# Side-chain replacements in a minibinder against Chloropicon glutaredoxin

A phenylalanine set in a loop is the only aromatic residue at this site on glutaredoxin from Chloropicon. The rest of the site mixes aliphatic, small polar and positively charged side chains. The binder is a helical miniprotein of 64 residues.

Target sequence: MPPKVILYTSSVSFGASTRGHTSNMKHILDSKGVKYEEVDLATNRERADEMVKVSGGERKLPQLHVDEKSYGGWDSVQELEDCGELSKILQV

Starting binder sequence: SDAEFAEFIAAMRRLLAELSPERREEIIAALQRPEVRRAIENGELDPAGKGPEEFEAVVKRMNQ

The two are predicted to dock like this:
């Protein structure tokens, strides 16, 4: 059964770094053929509480959740990819 | 930079499109105040993940 993957983003943000991290996150998920739900918190404000509950208080975006566990943002996901763990987490 | 802030303002106009023109432009004008813009640019005020109601609350707080 494939994992439940949610990518939390915001269509309203400031800074090229934040937009670059979101783009990188989408790219790596797409390149691995992972199906995910993208949740834009600017237009889905009610979904912010679920994100924060699962992350234990982390609000930084973009944020990747897999099977109701937060794996953080691009820096964390890049580390997981570099050590070979990301594909295992995503079951791909 | 001015380009980054302009992109942010354009995104805000899209987010606030359902508000009355008066409410929308009031929020946009407040975000363009030098002290508010500086807070956004230096990371003191993070707009990511905020919805229209949160931006209205920010505007009211800064008008005090």
């Amino acid at each position: 059964m494939p994992p439940k993957v949610i990518l939390y983003t915001s269509s309203v943000s400031f800074g090229a770094s934040t937009r670059g991290h979101t783009s990188n996150m989408k790219h790596i998920l797409d390149s691995k053929g992972v199906k995910y739900e993208e949740v834009d918190l600017a237009t889905n404000r009610e979904r912010a509480d679920e994100m924060v509950k699962v992350s234990g208080g982390e609000r930084k975006l973009p944020q990747l959740h897999v099977d109701e566990k937060s794996y953080g943002g691009w820096d964390s996901v890049q580390e997981l990819e570099d050590c070979g763990e990301l594909s295992k987490i995503l079951q791909v | 930079s001015d380009a980054e802030f302009a992109e942010f303002i354009a995104a805000m106009r899209r987010l606030l499109a359902e508000l009355s023109p008066e409410r929308r432009e009031e929020i946009i004008a407040a975000l363009q105040r030098p002290e508010v813009r500086r807070a956004i640019e230096n990371g003191e005020l993070d707009p990511a993940g905020k919805g229209p109601e949160e931006f209205e609350a920010v505007v009211k707080r800064m008008n005090q």

All structures and binding effects described here come from computation, and none has been measured. Each step makes one or more replacements in the template, the best design so far, and is judged against it. The first template is the starting binder, which the model cannot place on the target with confidence.

## Step 1: Glu7Arg, Phe8His and Ala48Gly

With Glu7Arg and Phe8His in its first helix and Ala48Gly in a loop, the binder is less likely to bind, by the model. The replacements reverse a charge, make a ring more polar and loosen the backbone. Neither design has a reliable pose, so contacts cannot explain the loss.

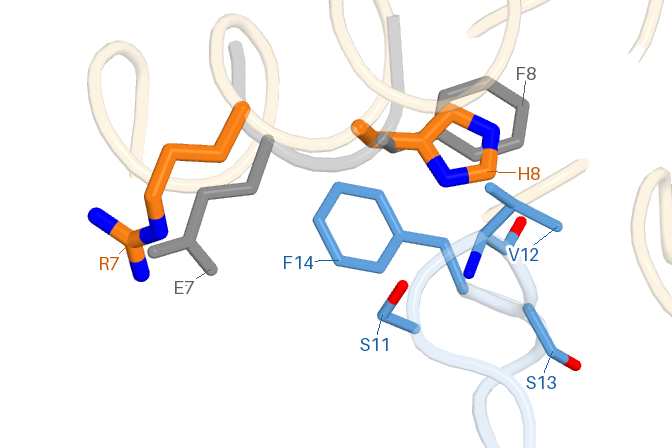
Phe8His and Glu7Arg near target Ser11 to Phe14, with the old binder laid onto the new pose; old side chains are gray, new ones orange and target residues blue. In every panel, a dashed line is a polar contact in that particular model; the text counts only contacts that most of the models share.

## Step 2: Asp46Ser

Asp46Ser, in the binder's loop, is predicted to bind worse. Serine can still form hydrogen bonds but lacks the negative charge. The placement remains uncertain, and aspartate stays.

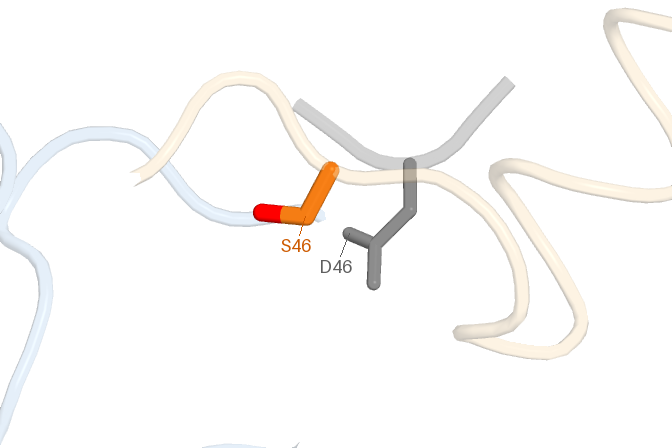
Asp46Ser, with no target residue near enough to draw.

## Step 3: Glu41Ala

Trimming the binder's third helix by Glu41Ala gives weaker predicted binding. A long acidic side chain shrinks to a methyl group, but no dependable pose shows why that matters.

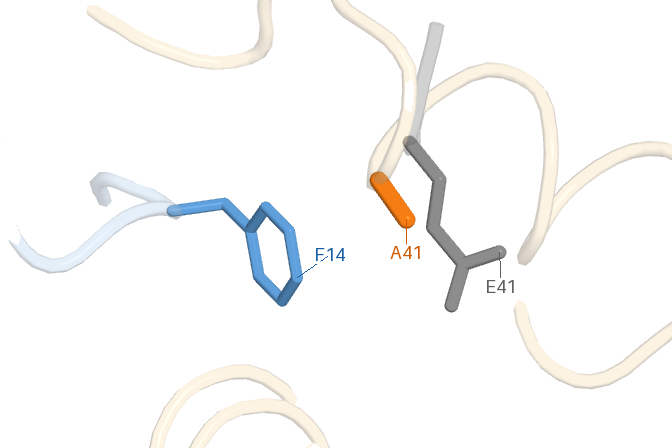
Glu41Ala with target Phe14.

## Step 4: Gly51Met

Gly51Met leaves the binder less likely to bind, by the model. Methionine adds bulk and restricts a flexible loop position, although its effect on the interface cannot be read from so uncertain a structure.

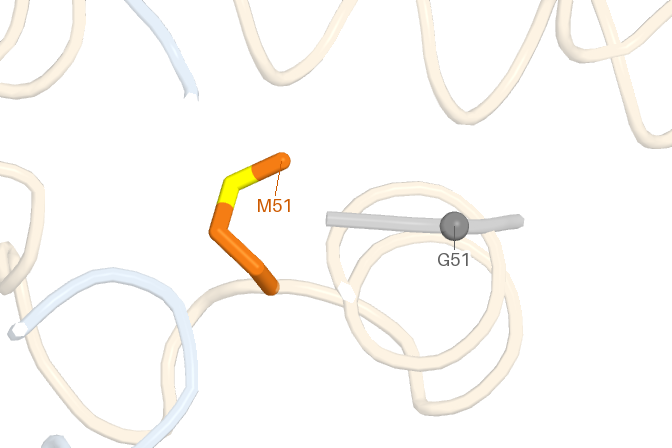
Gly51Met, with the old binder laid onto the new pose and no target residue within drawing range.

## Step 5: Phe5Leu, Ala48Ser and Lys50Gln

The combination of Phe5Leu, Ala48Ser and Lys50Gln is predicted to bind worse. The binder's first helix gives up a ring, while its loop gains a hydroxyl and loses a positive charge. The pose is unresolved, and the effects cannot be separated.

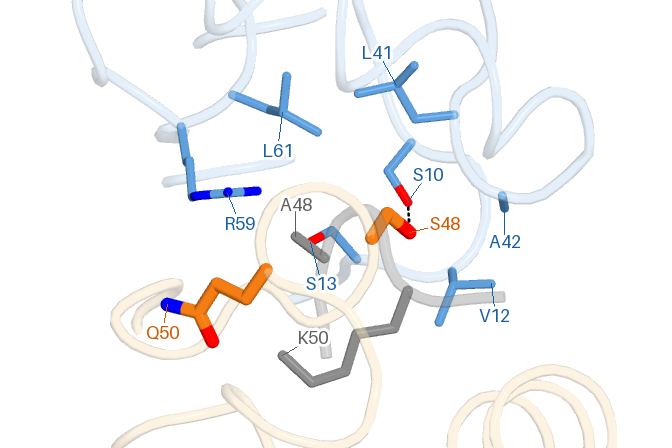
Ala48Ser and Lys50Gln among target residues including Val12, Leu41, Ala42 and Arg59.

## Step 6: Glu4Met, Phe8Gln and Ala48Lys

Weaker binding is predicted for Glu4Met, Phe8Gln and Ala48Lys together. The first helix loses an acid and a ring, and the loop acquires a positive charge, plausibly unwelcome at a basic site. No trustworthy contacts are available to check that idea.

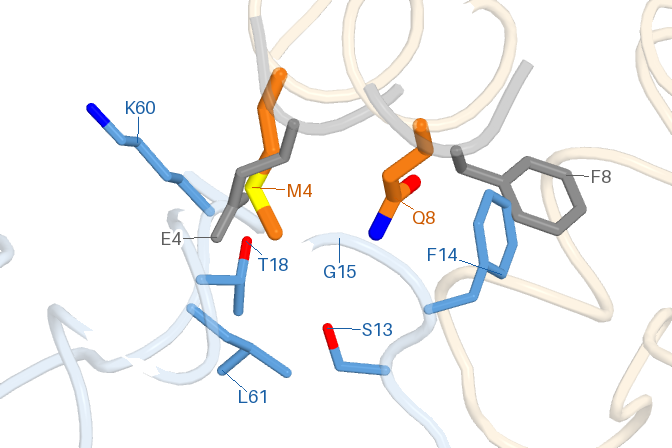
Phe8Gln and Glu4Met near target Phe14, Thr18, Lys60 and Leu61, with the old binder laid onto the new pose.

## Step 7: Ala48Val

Ala48Val alone makes the binder less likely to bind, by the model. A branched hydrophobic side chain here is not enough to settle this template on the target.

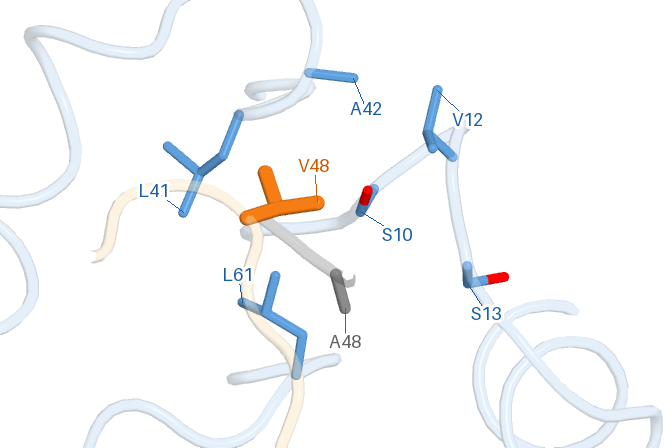
Ala48Val with target Ser10, Val12, Ser13, Leu41, Ala42 and Leu61.

## Step 8: Glu7Arg

Taken by itself, Glu7Arg is predicted to bind worse. Exchanging a negative charge for a positive one may disfavor approach to the target's arginines, but this is an inference without a firm pose. The starting binder remains the template.

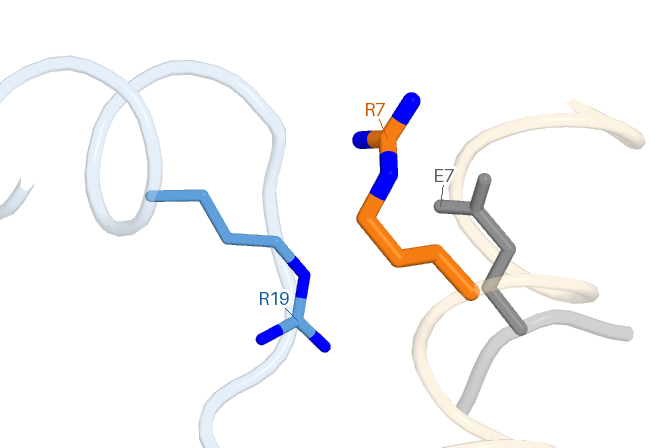
Glu7Arg with target Arg19.

## Step 9: Glu4Asp

Glu4Asp leaves predicted binding about the same. It does yield a defined pose, in which binder Asp4 lies against target Phe14 and forms a salt bridge with target Arg19. The shorter acid suits this basic neighbor, yet brings no clear advantage and is not kept.

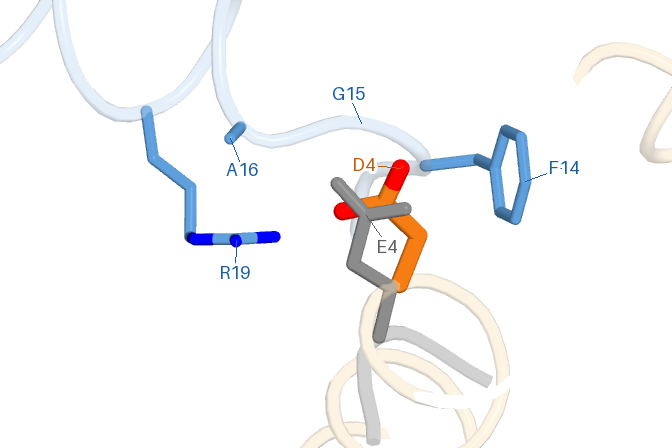
Glu4Asp with target Phe14, Gly15, Ala16 and Arg19.

## Step 10: Gly49Ala and Lys50Tyr

With Gly49Ala and Lys50Tyr in the loop, the binder is far more likely to bind, by the model. Where the template had no settled position, both new residues now rest against target Arg59. The backbone of binder Ala49 hydrogen-bonds to that arginine, and the backbone of Tyr50 to target Arg45.

Alanine may stiffen the loop, while tyrosine removes a positive charge and offers a flat face to an arginine side chain. Neither is tested alone, so the credit is shared, and both enter the template.

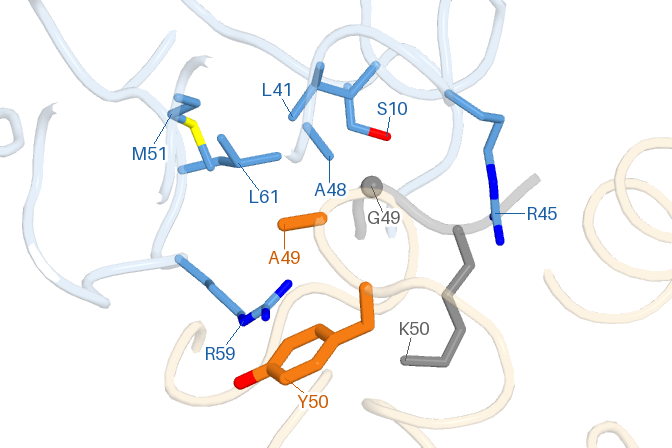
Gly49Ala and Lys50Tyr with target residues including Leu41, Arg45, Arg59 and Leu61.

## Step 11: Phe8Ile, Pro47Ala and Gly51Ala

Phe8Ile, Pro47Ala and Gly51Ala produce a design predicted to bind more weakly. Binder Phe8 spans target Val12, Ser13 and Phe14, whereas isoleucine reaches only Phe14. Binder Glu4 and Phe5 also lose hold of that ring, and Glu4 its hydrogen bond to the backbone of target Gly15.

There are gains elsewhere. Binder Ala47 makes a backbone hydrogen bond to target Arg45, which proline only grazed, Gly43 bonds to target Thr18 and Leu61, and Glu44 meets target Lys60. Binder position 51 stays at the fringe. The new contacts apparently fail to repay the loss around Phe14, and the template is unchanged.

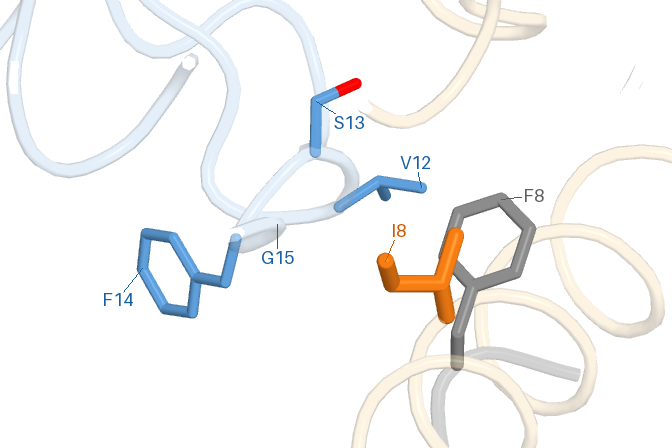
Phe8Ile with target Val12, Ser13, Phe14 and Gly15.

## Step 12: Ala11Leu and Glu41Ala

The binder becomes far less likely to bind, by the model, with Ala11Leu and Glu41Ala. In the template, Ala11 sits against target Val12 and Glu41 against target Phe14; afterwards, the pose is no longer reliable. Leucine may crowd a close fit, and alanine may leave the ring less covered. Glu41Ala was also unfavorable in step 3, but its share here is unknown. Neither is retained.

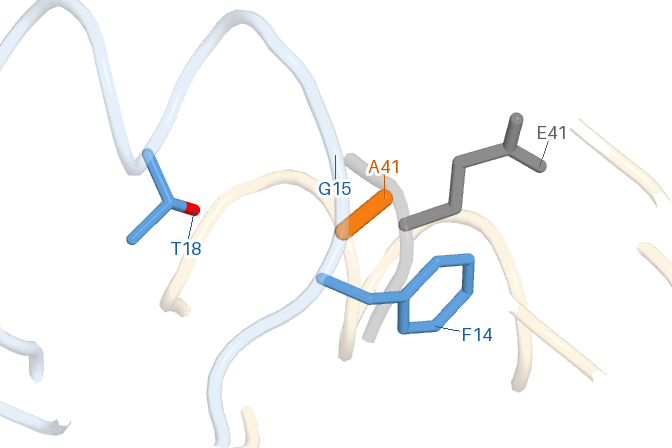
Glu41Ala with target Phe14, Gly15 and Thr18.

## Step 13: Ala48Ile

Ala48Ile is predicted to bind far more tightly. Binder Ala48 touches only target Leu41, while isoleucine extends to Ala42 and Arg45 as well. The gain comes even though binder Leu15 parts from target Ala42 and Tyr50 loses its backbone hydrogen bond to Arg45.

Fuller packing on this partly hydrophobic patch is the likely reason. Since the similar valine did not help in step 7, the benefit may depend on Ala49 and Tyr50 first positioning the loop. Isoleucine is carried forward.

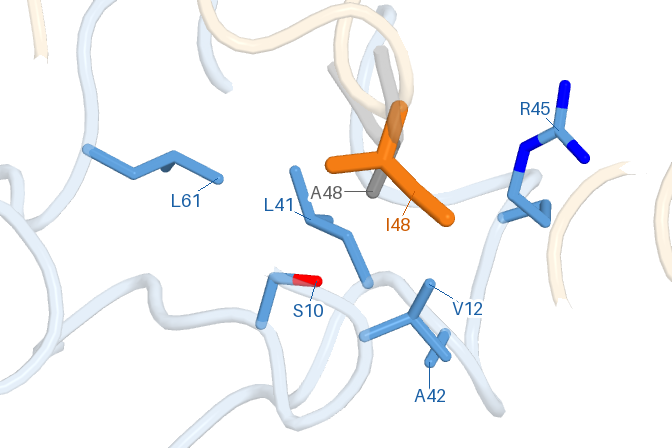
Ala48Ile with target Ser10, Val12, Leu41, Ala42, Arg45 and Leu61.

## Step 14: Leu15Val, Ala30Leu and Ile48Thr

Better binding is predicted when Leu15Val, Ala30Leu and Ile48Thr are combined. Binder Thr48, branched like isoleucine, keeps the packing on target Leu41 and Ala42 and adds a hydrogen bond to target Ser10. Its contact with target Arg45 becomes a backbone hydrogen bond, and binder Tyr50 recovers its own bond to that arginine.

In the first helix, Val15 touches target Val12, Ala42 and Arg45, where leucine met only Val12. Position 30, in the second helix, makes no lasting target contact with either side chain. Compact residues seem to fit this surface well, but no replacement is isolated, and all three join the template.

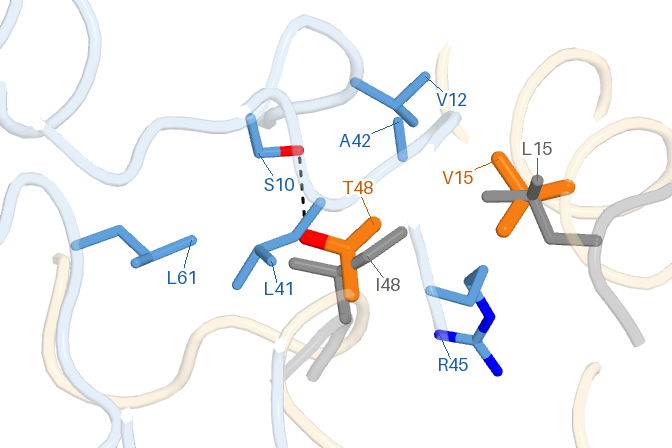
Ile48Thr and Leu15Val with target Ser10, Val12, Leu41, Ala42, Arg45 and Leu61.

## Step 15: Val15Lys

Val15Lys is predicted to bind far more weakly. Of valine's partners, lysine keeps only target Ala42 as a packing surface, and it brings a positive charge close to target Arg45. Binder Thr48 picks up target Val12 but loses Leu41 and its backbone bond to Arg45. Charge repulsion and poorer hydrophobic packing probably act together, and valine stays.

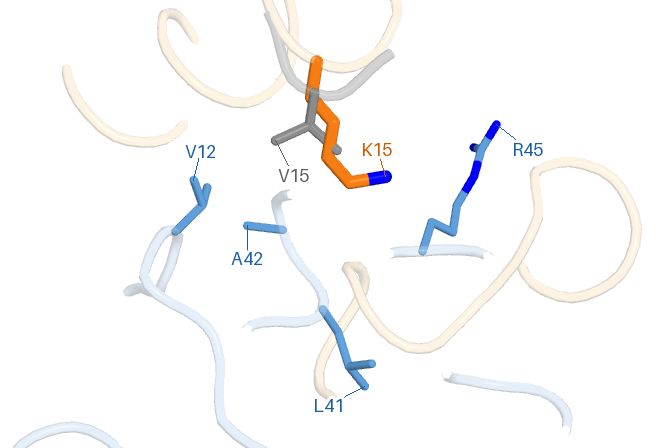
Val15Lys with target Val12, Leu41, Ala42 and Arg45.

## Step 16: Asp46Glu and Thr48Tyr

Together, Asp46Glu and Thr48Tyr are predicted to bind far worse. Binder Glu46 still touches target Leu61 but lacks aspartate's hydrogen bond to its backbone. Tyr48 spreads over target Ser10, Val12, Leu41 and Ala42, trading the hydrogen bond to Ser10 for one to the backbone of Val12.

Although binder Glu54 gains a salt bridge with target Arg59, binder Phe8, Met12 and Val15 all lose contact with Val12. The large ring may displace the first helix, though the longer acid could also contribute. Both replacements are dropped.

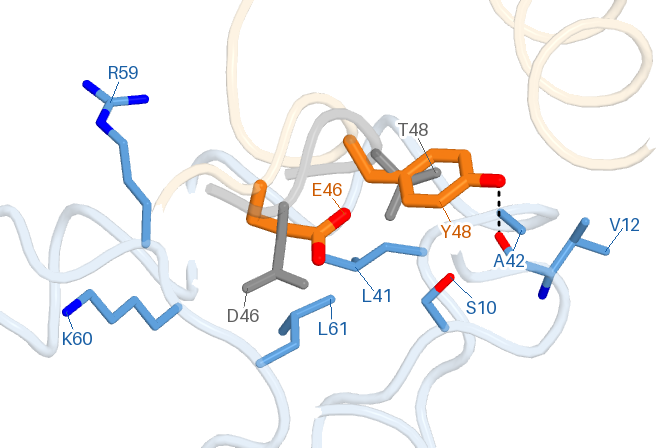
Thr48Tyr and Asp46Glu with target residues including Ser10, Val12, Leu41, Arg59 and Leu61.

## The resulting design

The best design is that of step 14, carrying Leu15Val, Ala30Leu, Ala48Thr, Gly49Ala and Lys50Tyr. It is predicted to bind far better than the starting binder, and its interface is modelled with confidence.

Final binder sequence: SDAEFAEFIAAMRRVLAELSPERREEIIALLQRPEVRRAIENGELDPTAYGPEEFEAVVKRMNQ

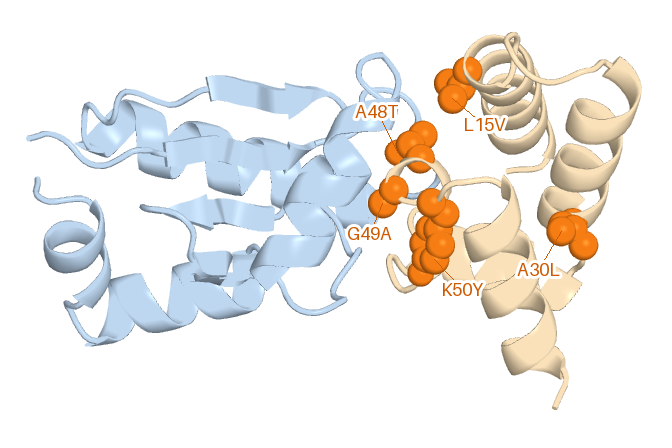
The final complex, with the target pale blue, the binder pale orange and side chains that differ from the start as orange spheres.

## What the target asks of a binder

The predictions favor enclosing target Phe14 with the binder's first and third helices, through Glu4, Phe5, Phe8, Arg37, Ile40 and Glu41. An acid at binder position 4 also pairs with target Arg19. Target Val12 is covered by binder Phe8, Ala11, Met12 and Val15, and the favored designs keep position 8 aromatic, 11 small and 15 hydrophobic.

In the binder's loop, the model prefers aspartate at 46, bonded to the backbone of target Leu61. Once the loop is positioned, it favors a branched residue of moderate size at 48, isoleucine or threonine, against target Leu41 and Ala42. The pair Ala49 and Tyr50 packs on target Arg59, as does Glu54, and the loop's backbone bonds to Arg45 and Arg59.

The clearest thing to avoid is a positive charge at binder position 15, beside target Arg45. Arginine at 7 and alanine at 41 are also disfavored, as judged in the starting binder. Extra bulk at 11, tyrosine at 48 and removal of the ring at 8 are suspect, though each appears only alongside other replacements. New contacts do not appear to compensate when packing on target Val12 or Phe14 is lost.